Scientist: The target is a DUF4249 family protein from Bacteroidota, possibly just one domain of it, and the binder is a nanobody.

The target sequence is MKHYLIIFLSCFFISCDPEENDLGPNFIDPNPNDVEIRIKNKTSYLLDSVYINTSGGESLYGNLSLFERSSYSSFRFAYPIFNIKFKVAEKKFSYTPASYDGEEKIANGKYTLEISEIDTSAISFSYFLNED

The starting nanobody is QVQLVESGGSLVQPGGSLRLSCAASGRTRLLGNMGWFRQAPGKEREFVAAIRLRGGTTNYADSAKGRFTLSRDNTKNTVYLQMNSLKPDDTAVYYCAATKRHTPYYYEEIFDYWGQGTQVTVSS

Folding the sequences together gives this model.
């Protein structure tokens, strides 16, 4: 299941590949999830509804307490920049790339997205993607 | 992991112009911001200008606003500092700096990678 896990209903809860079709005994997923990303909250704020979309998938990480690190989520691919959303005390924070023109996909592997330097008055934050 | 190489520093008369370049090489895919700092003799290194490499804003020190323009070549991780109306007070070693951090901030401690510097001298 990858051949069973991807039978159709998993698409609703997690980014999934809709090409998960009739799977024979020798099926190989044509879009394996080889980029793993976890979130590290480097601030003293509670981060609510943490979400990313890498174009290679999306994941809802939920809430992250002060200085908490999430588990990894898997994505088919990612760019060095991607969509990030979260809340602090109901204030919405986001970063959305205008385009991916000129960007190359990052290498397969494990990464930690560190969120830092939140300013709740300016509605701004810093982040960087660290290779694990 | 990331190397920065500055070029374009020269001797110029007051009122003149120079264009500095900084080329980033190595593991540059994860760079977030690049910028320029300068250090005059006997002074602390100070911020000049910075840019967010992906669709971000440019930020300038007050001493640079209106005279300097920071731009980038999207295809080569190269940034340029066009310096116009140069004054003797602009004499300094100019350093390129970069960080993996995607940040609206430009204080020196954010920047992890530094070039060796290029000398700009403004005198008659």
């Amino acid at each position: 299941m990858k051949h069973y896990l991807i039978i159709f209903l998993s698409c609703f809860f997690i980014s999934c590949d809709p090409e998960e079709n009739d799977l024979g005994p020798n099926f190989i997923d044509p879009n394996p999830n080889d980029v793993e990303i976890r979130i590290k909250n480097k601030t003293s704020y509670l981060l609510d509804s943490v979400y990313i979309n890498t174009s290679g998938g999306e994941s809802l990480y939920g809430n992250l307490s002060l200085f908490e690190r999430s588990s990894y989520s898997s994505f088919r691919f990612a760019y060095p920049i991607f969509n990030i959303k979260f809340k602090v005390a109901e204030k919405k924070f986001s970063y959305t790339p205008a385009s991916y023109d000129g960007e190359e996909k990052i290498a397969n592997g494990k990464y930690t997205l560190e969120i830092s330097e939140i300013d709740t008055s300016a509605i701004s934050f810093s982040y960087f993607l660290n290779e694990d | 992991q990331v190397q920065l190489v500055e070029s374009g520093g020269s001797l110029v008369q007051p009122g003149g112009s120079l264009r500095l370049s900084c080329a980033a090489s190595g593991r540059t895919r994860l760079l977030g911001n690049m910028g320029w700092f300068r250090q005059a003799p006997g002074k602390e290194r100070e911020f000049v200008a910075a840019i967010r490499l992906r669709g971000g804003t440019t930020n300038y020190a007050d001493s640079a606003k209106g005279r300097f323009t920071l731009s980038r070549d999207n295809t080569k991780n190269t940034v340029y500092l066009q310096m116009n109306s140069l004054k003797p007070d602009d004499t300094a070693v100019y350093y390129c700096a970069a960080t993996k951090r995607h940040t609206p901030y430009y204080y020196e401690e954010i920047f992890d990678y530094w070039g060796q510097g290029t000398q700009v001298t403004v005198s008659s």

Where does it sit?

Colleague: Against the target's strand residues from E117 to E131 and loop residues including P80, I81 and E103. Numbering runs sequentially along each chain, with no antibody scheme. All the structures are computed, and every effect on binding is a judgment from a predicted interface, not a measurement.

Scientist: The first candidate is Y107->W in the binder's CDR3. The tyrosine has no steady contact with the target. What happens?

Colleague: It is predicted to bind worse, and the model cannot place the nanobody reliably. The contacts don't explain why. The starting design remains the baseline.

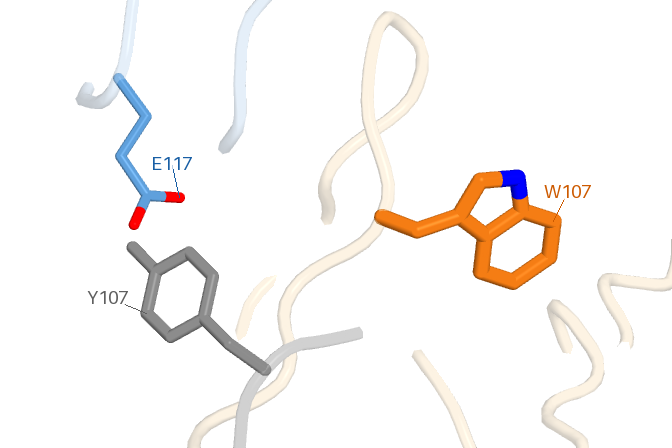
The binder's Y107->W near target E117, with the old side chain gray, the new one orange and target residues blue. Dashes in these pictures mark polar contacts in a single prediction; only those that persist from model to model count as bonds in the text.

Scientist: What about P104->Y in CDR3, where the proline grazes target S124, F125 and S126?

Colleague: That comes out behind in the prediction, with no dependable docking. Proline restricts the backbone, so it may hold the loop in a shape that a bulky, freer tyrosine cannot.

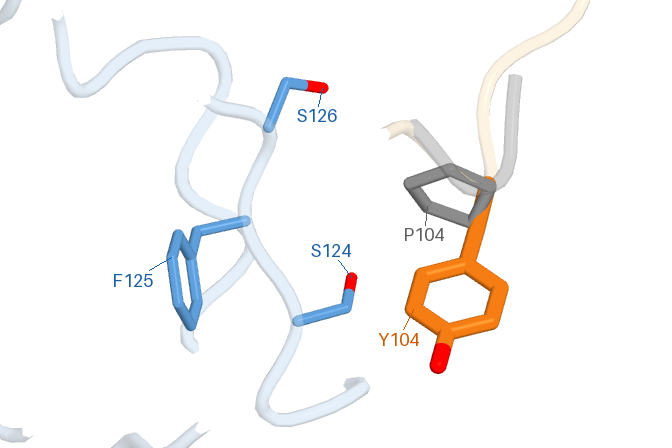
The binder's P104->Y beside target S124, F125 and S126.

Scientist: In CDR1, R29 brushes target P80, E104, K105 and I106. How does R29->D fare?

Colleague: About level in the prediction, so it isn't kept. Aspartate only skims P80, and the binder's L30 loses its packing on target E131. Tolerating a charge reversal suggests the positive charge contributes little.

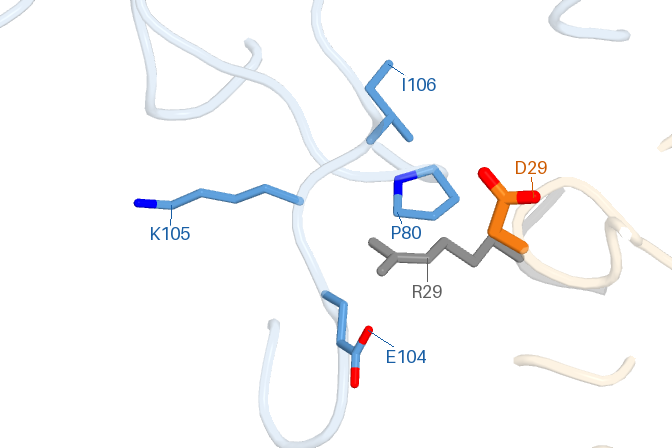
The binder's R29->D with target P80, E104, K105 and I106.

Scientist: And R29->Y, replacing those same light contacts?

Colleague: Again no predicted change. The ring rests on target P80 and I106, but the binder's L30 comes off P80, so one contact may simply be traded for another.

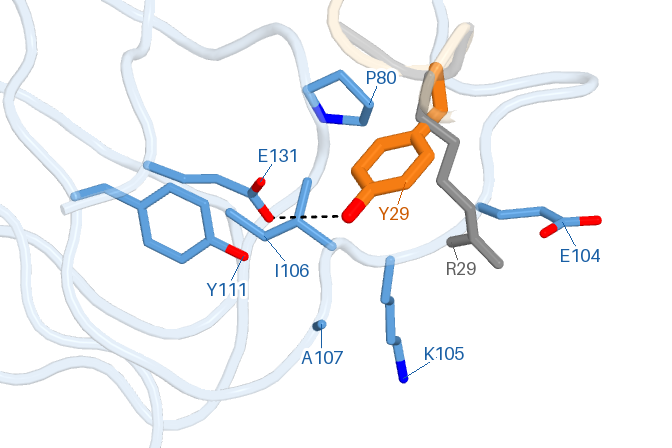
The binder's R29->Y near target P80, I106 and Y111.

Scientist: R27, also in CDR1, forms a salt bridge with target E131. What does R27->G do?

Colleague: The two are even by the score, and the baseline stays. Glycine makes no lasting contact, so the bridge seems dispensable, as charge pairs exposed to water often are.

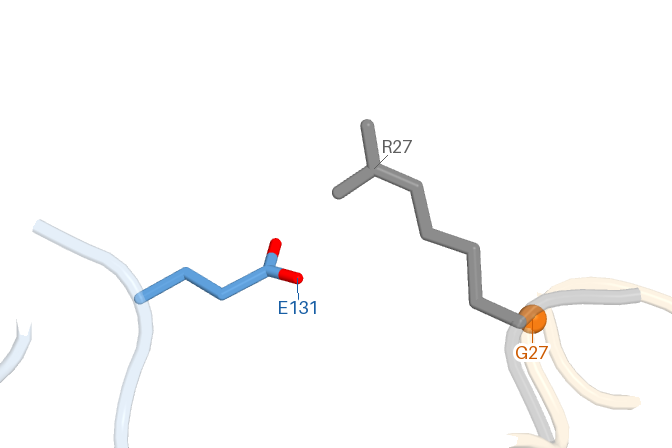
The binder's R27->G opposite target E131.

Scientist: Take Y105->F in CDR3. The tyrosine packs on target E117 and hydrogen-bonds to its backbone and to S124.

Colleague: That is a predicted gain, and it becomes the baseline. Phenylalanine lies against target E117, D119, S124 and F125. The binder's R54, R101 and T103 add packing on target P80, E117 and S126 respectively, though L30 leaves P80. Without a hydroxyl to satisfy, the ring may settle more comfortably against the strands.

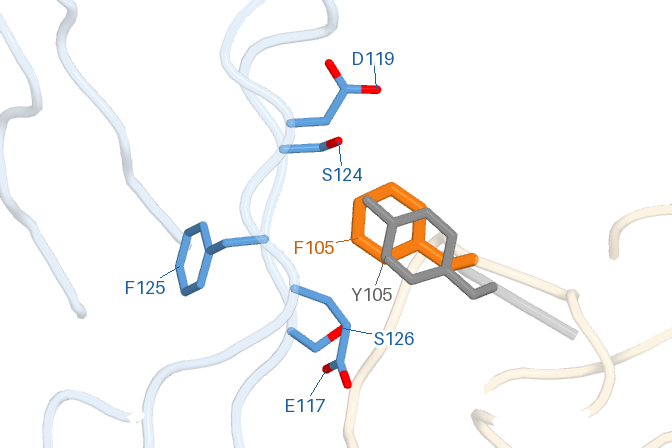
The binder's Y105->F among target E117, D119, S124 and F125.

Scientist: K100 in CDR3 leans on target F128. How about K100->R?

Colleague: The swap is expected to hurt. Arginine keeps F128 and hydrogen-bonds to the backbone of target L129, but the binder's R101 and I110 both lose their packing on target E117. In this setting, the new bond may come at the cost of shifting the loop.

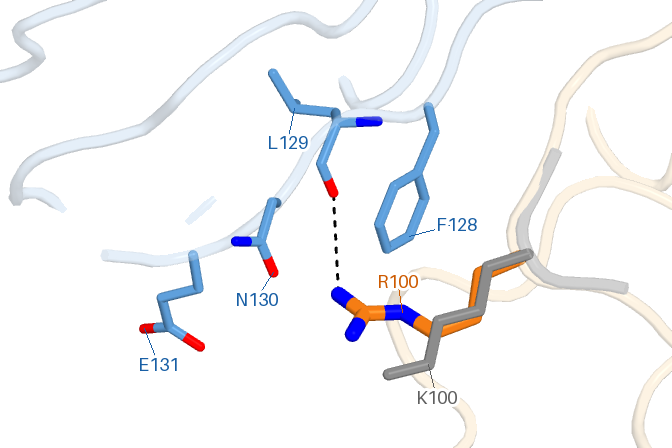
The binder's K100->R beside target F128, L129 and N130.

Scientist: I110 in CDR3 sits against target E117. What does I110->P give?

Colleague: A large predicted loss, with no trustworthy model of the complex. Proline removes the branched side chain and the backbone NH while limiting rotation, any of which could disrupt CDR3.

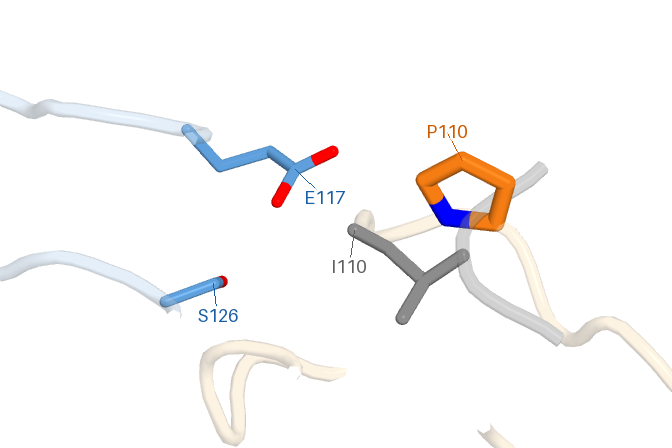
The binder's I110->P near target E117 and S126.

Scientist: In CDR2, R54 packs on target P80, I81 and E103, and forms a salt bridge with E103. What about R54->W?

Colleague: It ties with the baseline in the prediction and isn't adopted. Tryptophan covers the same residues without the salt bridge. Its broad ring perhaps makes up for the missing charge pair.

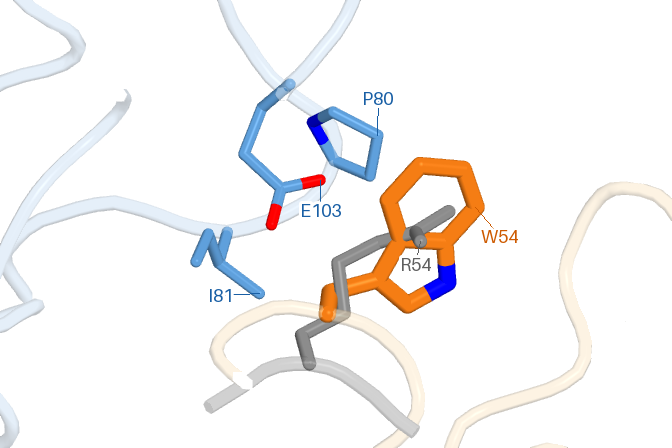
The binder's R54->W with target P80, I81 and E103.

Scientist: In the current baseline, the binder's R29 hydrogen-bonds to the backbone of target K105. How does R29->P compare?

Colleague: It is inferior by the score. Proline makes only glancing contact with target P80. Over in CDR3, F105 loses target D119 and F125, and I110 loses E117. A constrained CDR1 backbone might shift how the whole nanobody sits.

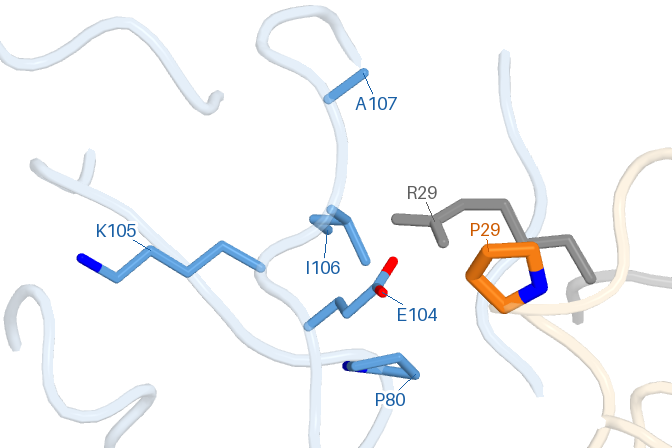
The binder's R29->P near target P80, K105 and I106.

Scientist: And R29->L, replacing the same arginine and its bond to target K105?

Colleague: It is predicted to bind better and becomes the baseline. Leucine packs on target P80, E104 and I106, and the binder's L30 regains P80. Some packing goes: R54 on target P80, R101 on E117 and F105 on F125. A nonpolar side chain plausibly suits the proline and isoleucine here, and leucine may leave L30 room that tyrosine doesn't, though those swaps start from different baselines.

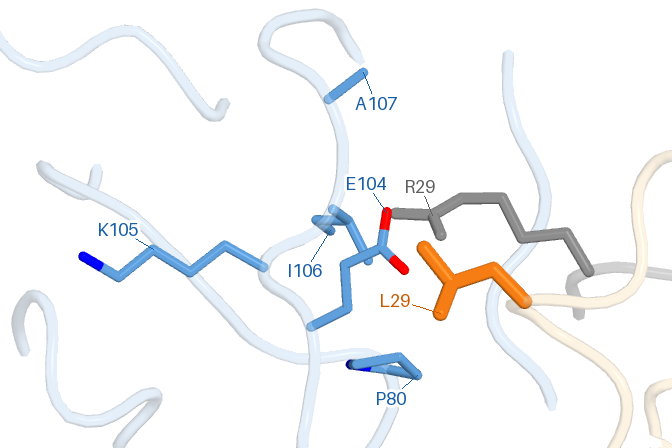
The binder's R29->L with target P80, E104 and I106.

Scientist: T103 in CDR3 both packs on and hydrogen-bonds to target S126. What happens with T103->V?

Colleague: It is predicted to bind far worse, and no convincing binding position emerges. Valine has nearly threonine's shape but a methyl in place of the hydroxyl, which points to the hydrogen bond as important.

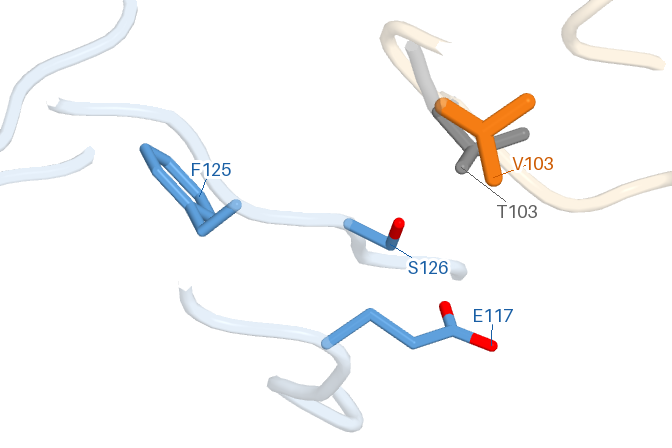
The binder's T103->V beside target F125 and S126.

Scientist: Now R54->H in CDR2. Here the arginine packs on target I81 and E103 and keeps its salt bridge to E103.

Colleague: That comes out far ahead in the prediction and is the new baseline. Histidine packs on target P80, I81 and E103 and hydrogen-bonds to E103. The binder's framework K76 also gains a hydrogen bond to the backbone of target G102. A compact ring with a polar bond may allow a closer fit than long arginine or bulky tryptophan.

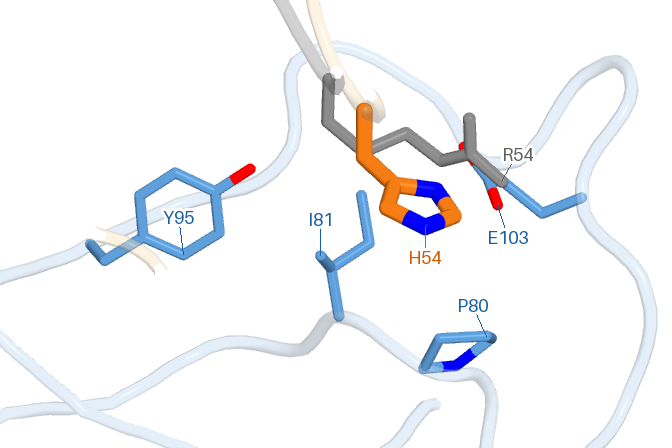
The binder's R54->H among target P80, I81, Y95 and E103.

Scientist: What about T103->D, where the binder's threonine still has its bond and packing with target S126?

Colleague: A predicted loss. Aspartate keeps the hydrogen bond but not the packing, and the binder's F105 comes off target E117 and D119, although K76 gains a salt bridge with target E103. A negative charge near E117 may be unwelcome. Together with valine, this suggests the position needs both a polar group and a neutral, snug shape.

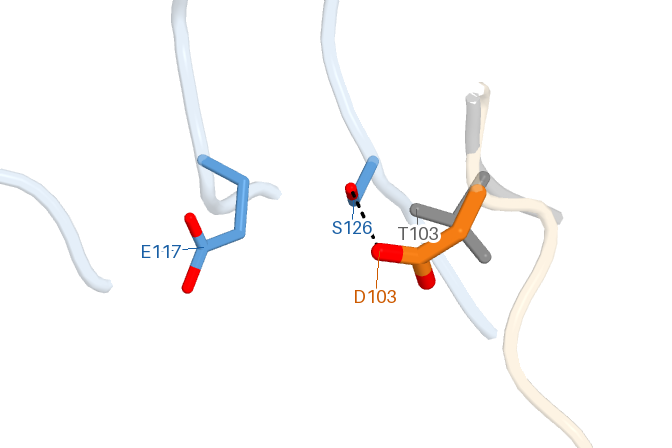
The binder's T103->D with target E117 and S126.

Scientist: The binder's K100 now hydrogen-bonds to target N130. How does K100->R fare on this baseline?

Colleague: It makes no real difference to predicted binding, so lysine stays. Arginine keeps the N130 bond and packs on target F128, while the binder's P104 gains packing on target S124. This time no E117 contacts are lost, so the swap's effect appears to depend on its surroundings.

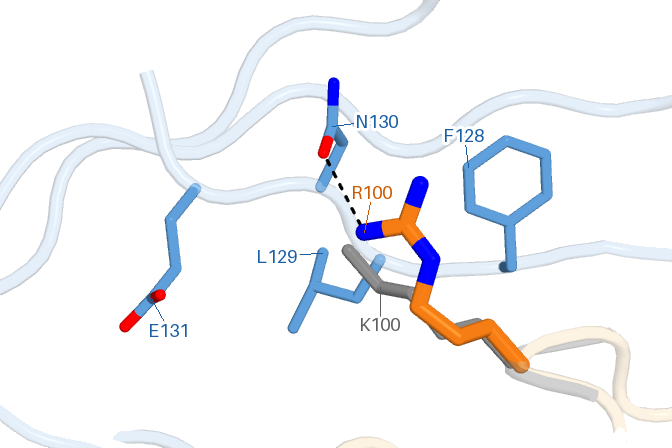
The binder's K100->R near target F128 and N130.

Scientist: L30 in CDR1 rests on target L129 and E131. What does L30->I do?

Colleague: It comes out behind in the prediction. Isoleucine holds no steady contact, the binder's L29 loses target P80 and I106, and K100 loses its bond to N130. F105 does gain packing on target S124. Branching nearer the backbone probably changes both the side chain's reach and the seating of CDR1.

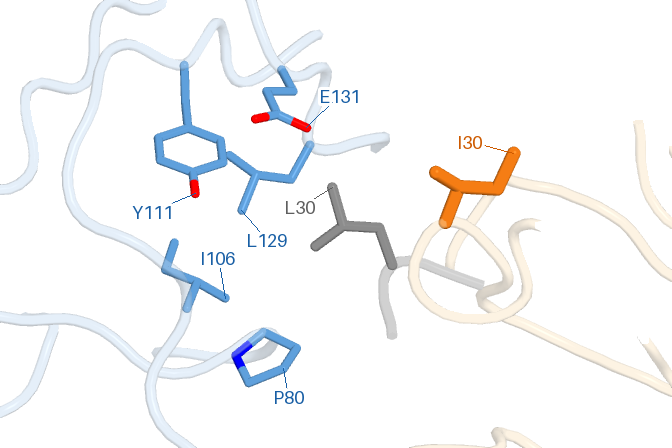
The binder's L30->I near target P80, I106, L129 and E131.

Scientist: R101 in CDR3 packs on target E117 and F128 and forms a salt bridge with E117. What about R101->Y?

Colleague: It is far inferior by the score, and the complex has no reliable predicted arrangement. Tyrosine lacks the charge and the flexible reach, so arginine likely matters for pairing with E117 while lying along F128. This swap can't separate those roles.

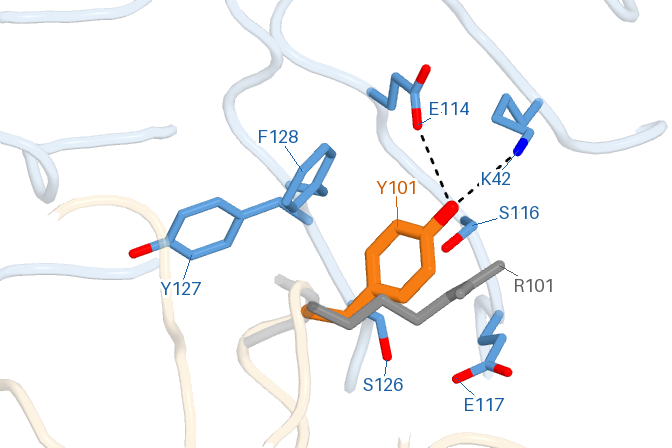
The binder's R101->Y with target E117, Y127 and F128.

Scientist: Which design is best overall?

Colleague: The one carrying Y105->F, R29->L and R54->H. It is predicted to bind far better than the start, with a confidently modelled interface.

Its sequence is QVQLVESGGSLVQPGGSLRLSCAASGRTLLLGNMGWFRQAPGKEREFVAAIRLHGGTTNYADSAKGRFTLSRDNTKNTVYLQMNSLKPDDTAVYYCAATKRHTPFYYEEIFDYWGQGTQVTVSS

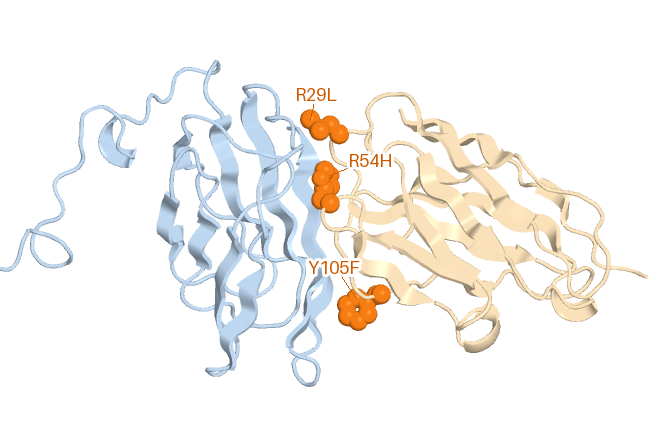
The whole final complex, with the target pale blue, the binder pale orange and the side chains that differ from the start as orange spheres.

Scientist: So what does this target want from a binder?

Colleague: Along the strands, the predictions favor a CDR3 with arginine at 101 for target E117 and F128, threonine at 103 for S126, and phenylalanine at 105 against E117 and D119. The binder's H102 pairs backbone to backbone with target Y127, though no swap tests it. Lysine at 100 reaches N130, and arginine offers no predicted advantage there.

Around the target's loops, they favor leucine at binder position 29 for P80 and I106, and histidine at 54 for P80, I81 and E103. Leucine at 30 covers nearby L129 and E131. The salt bridge from binder R27 looks optional.

They argue against proline at binder positions 29 and 110, isoleucine at 30, valine or aspartate at 103, and larger aromatic replacements for R101, P104 or Y107, even where the original residue hardly meets the target.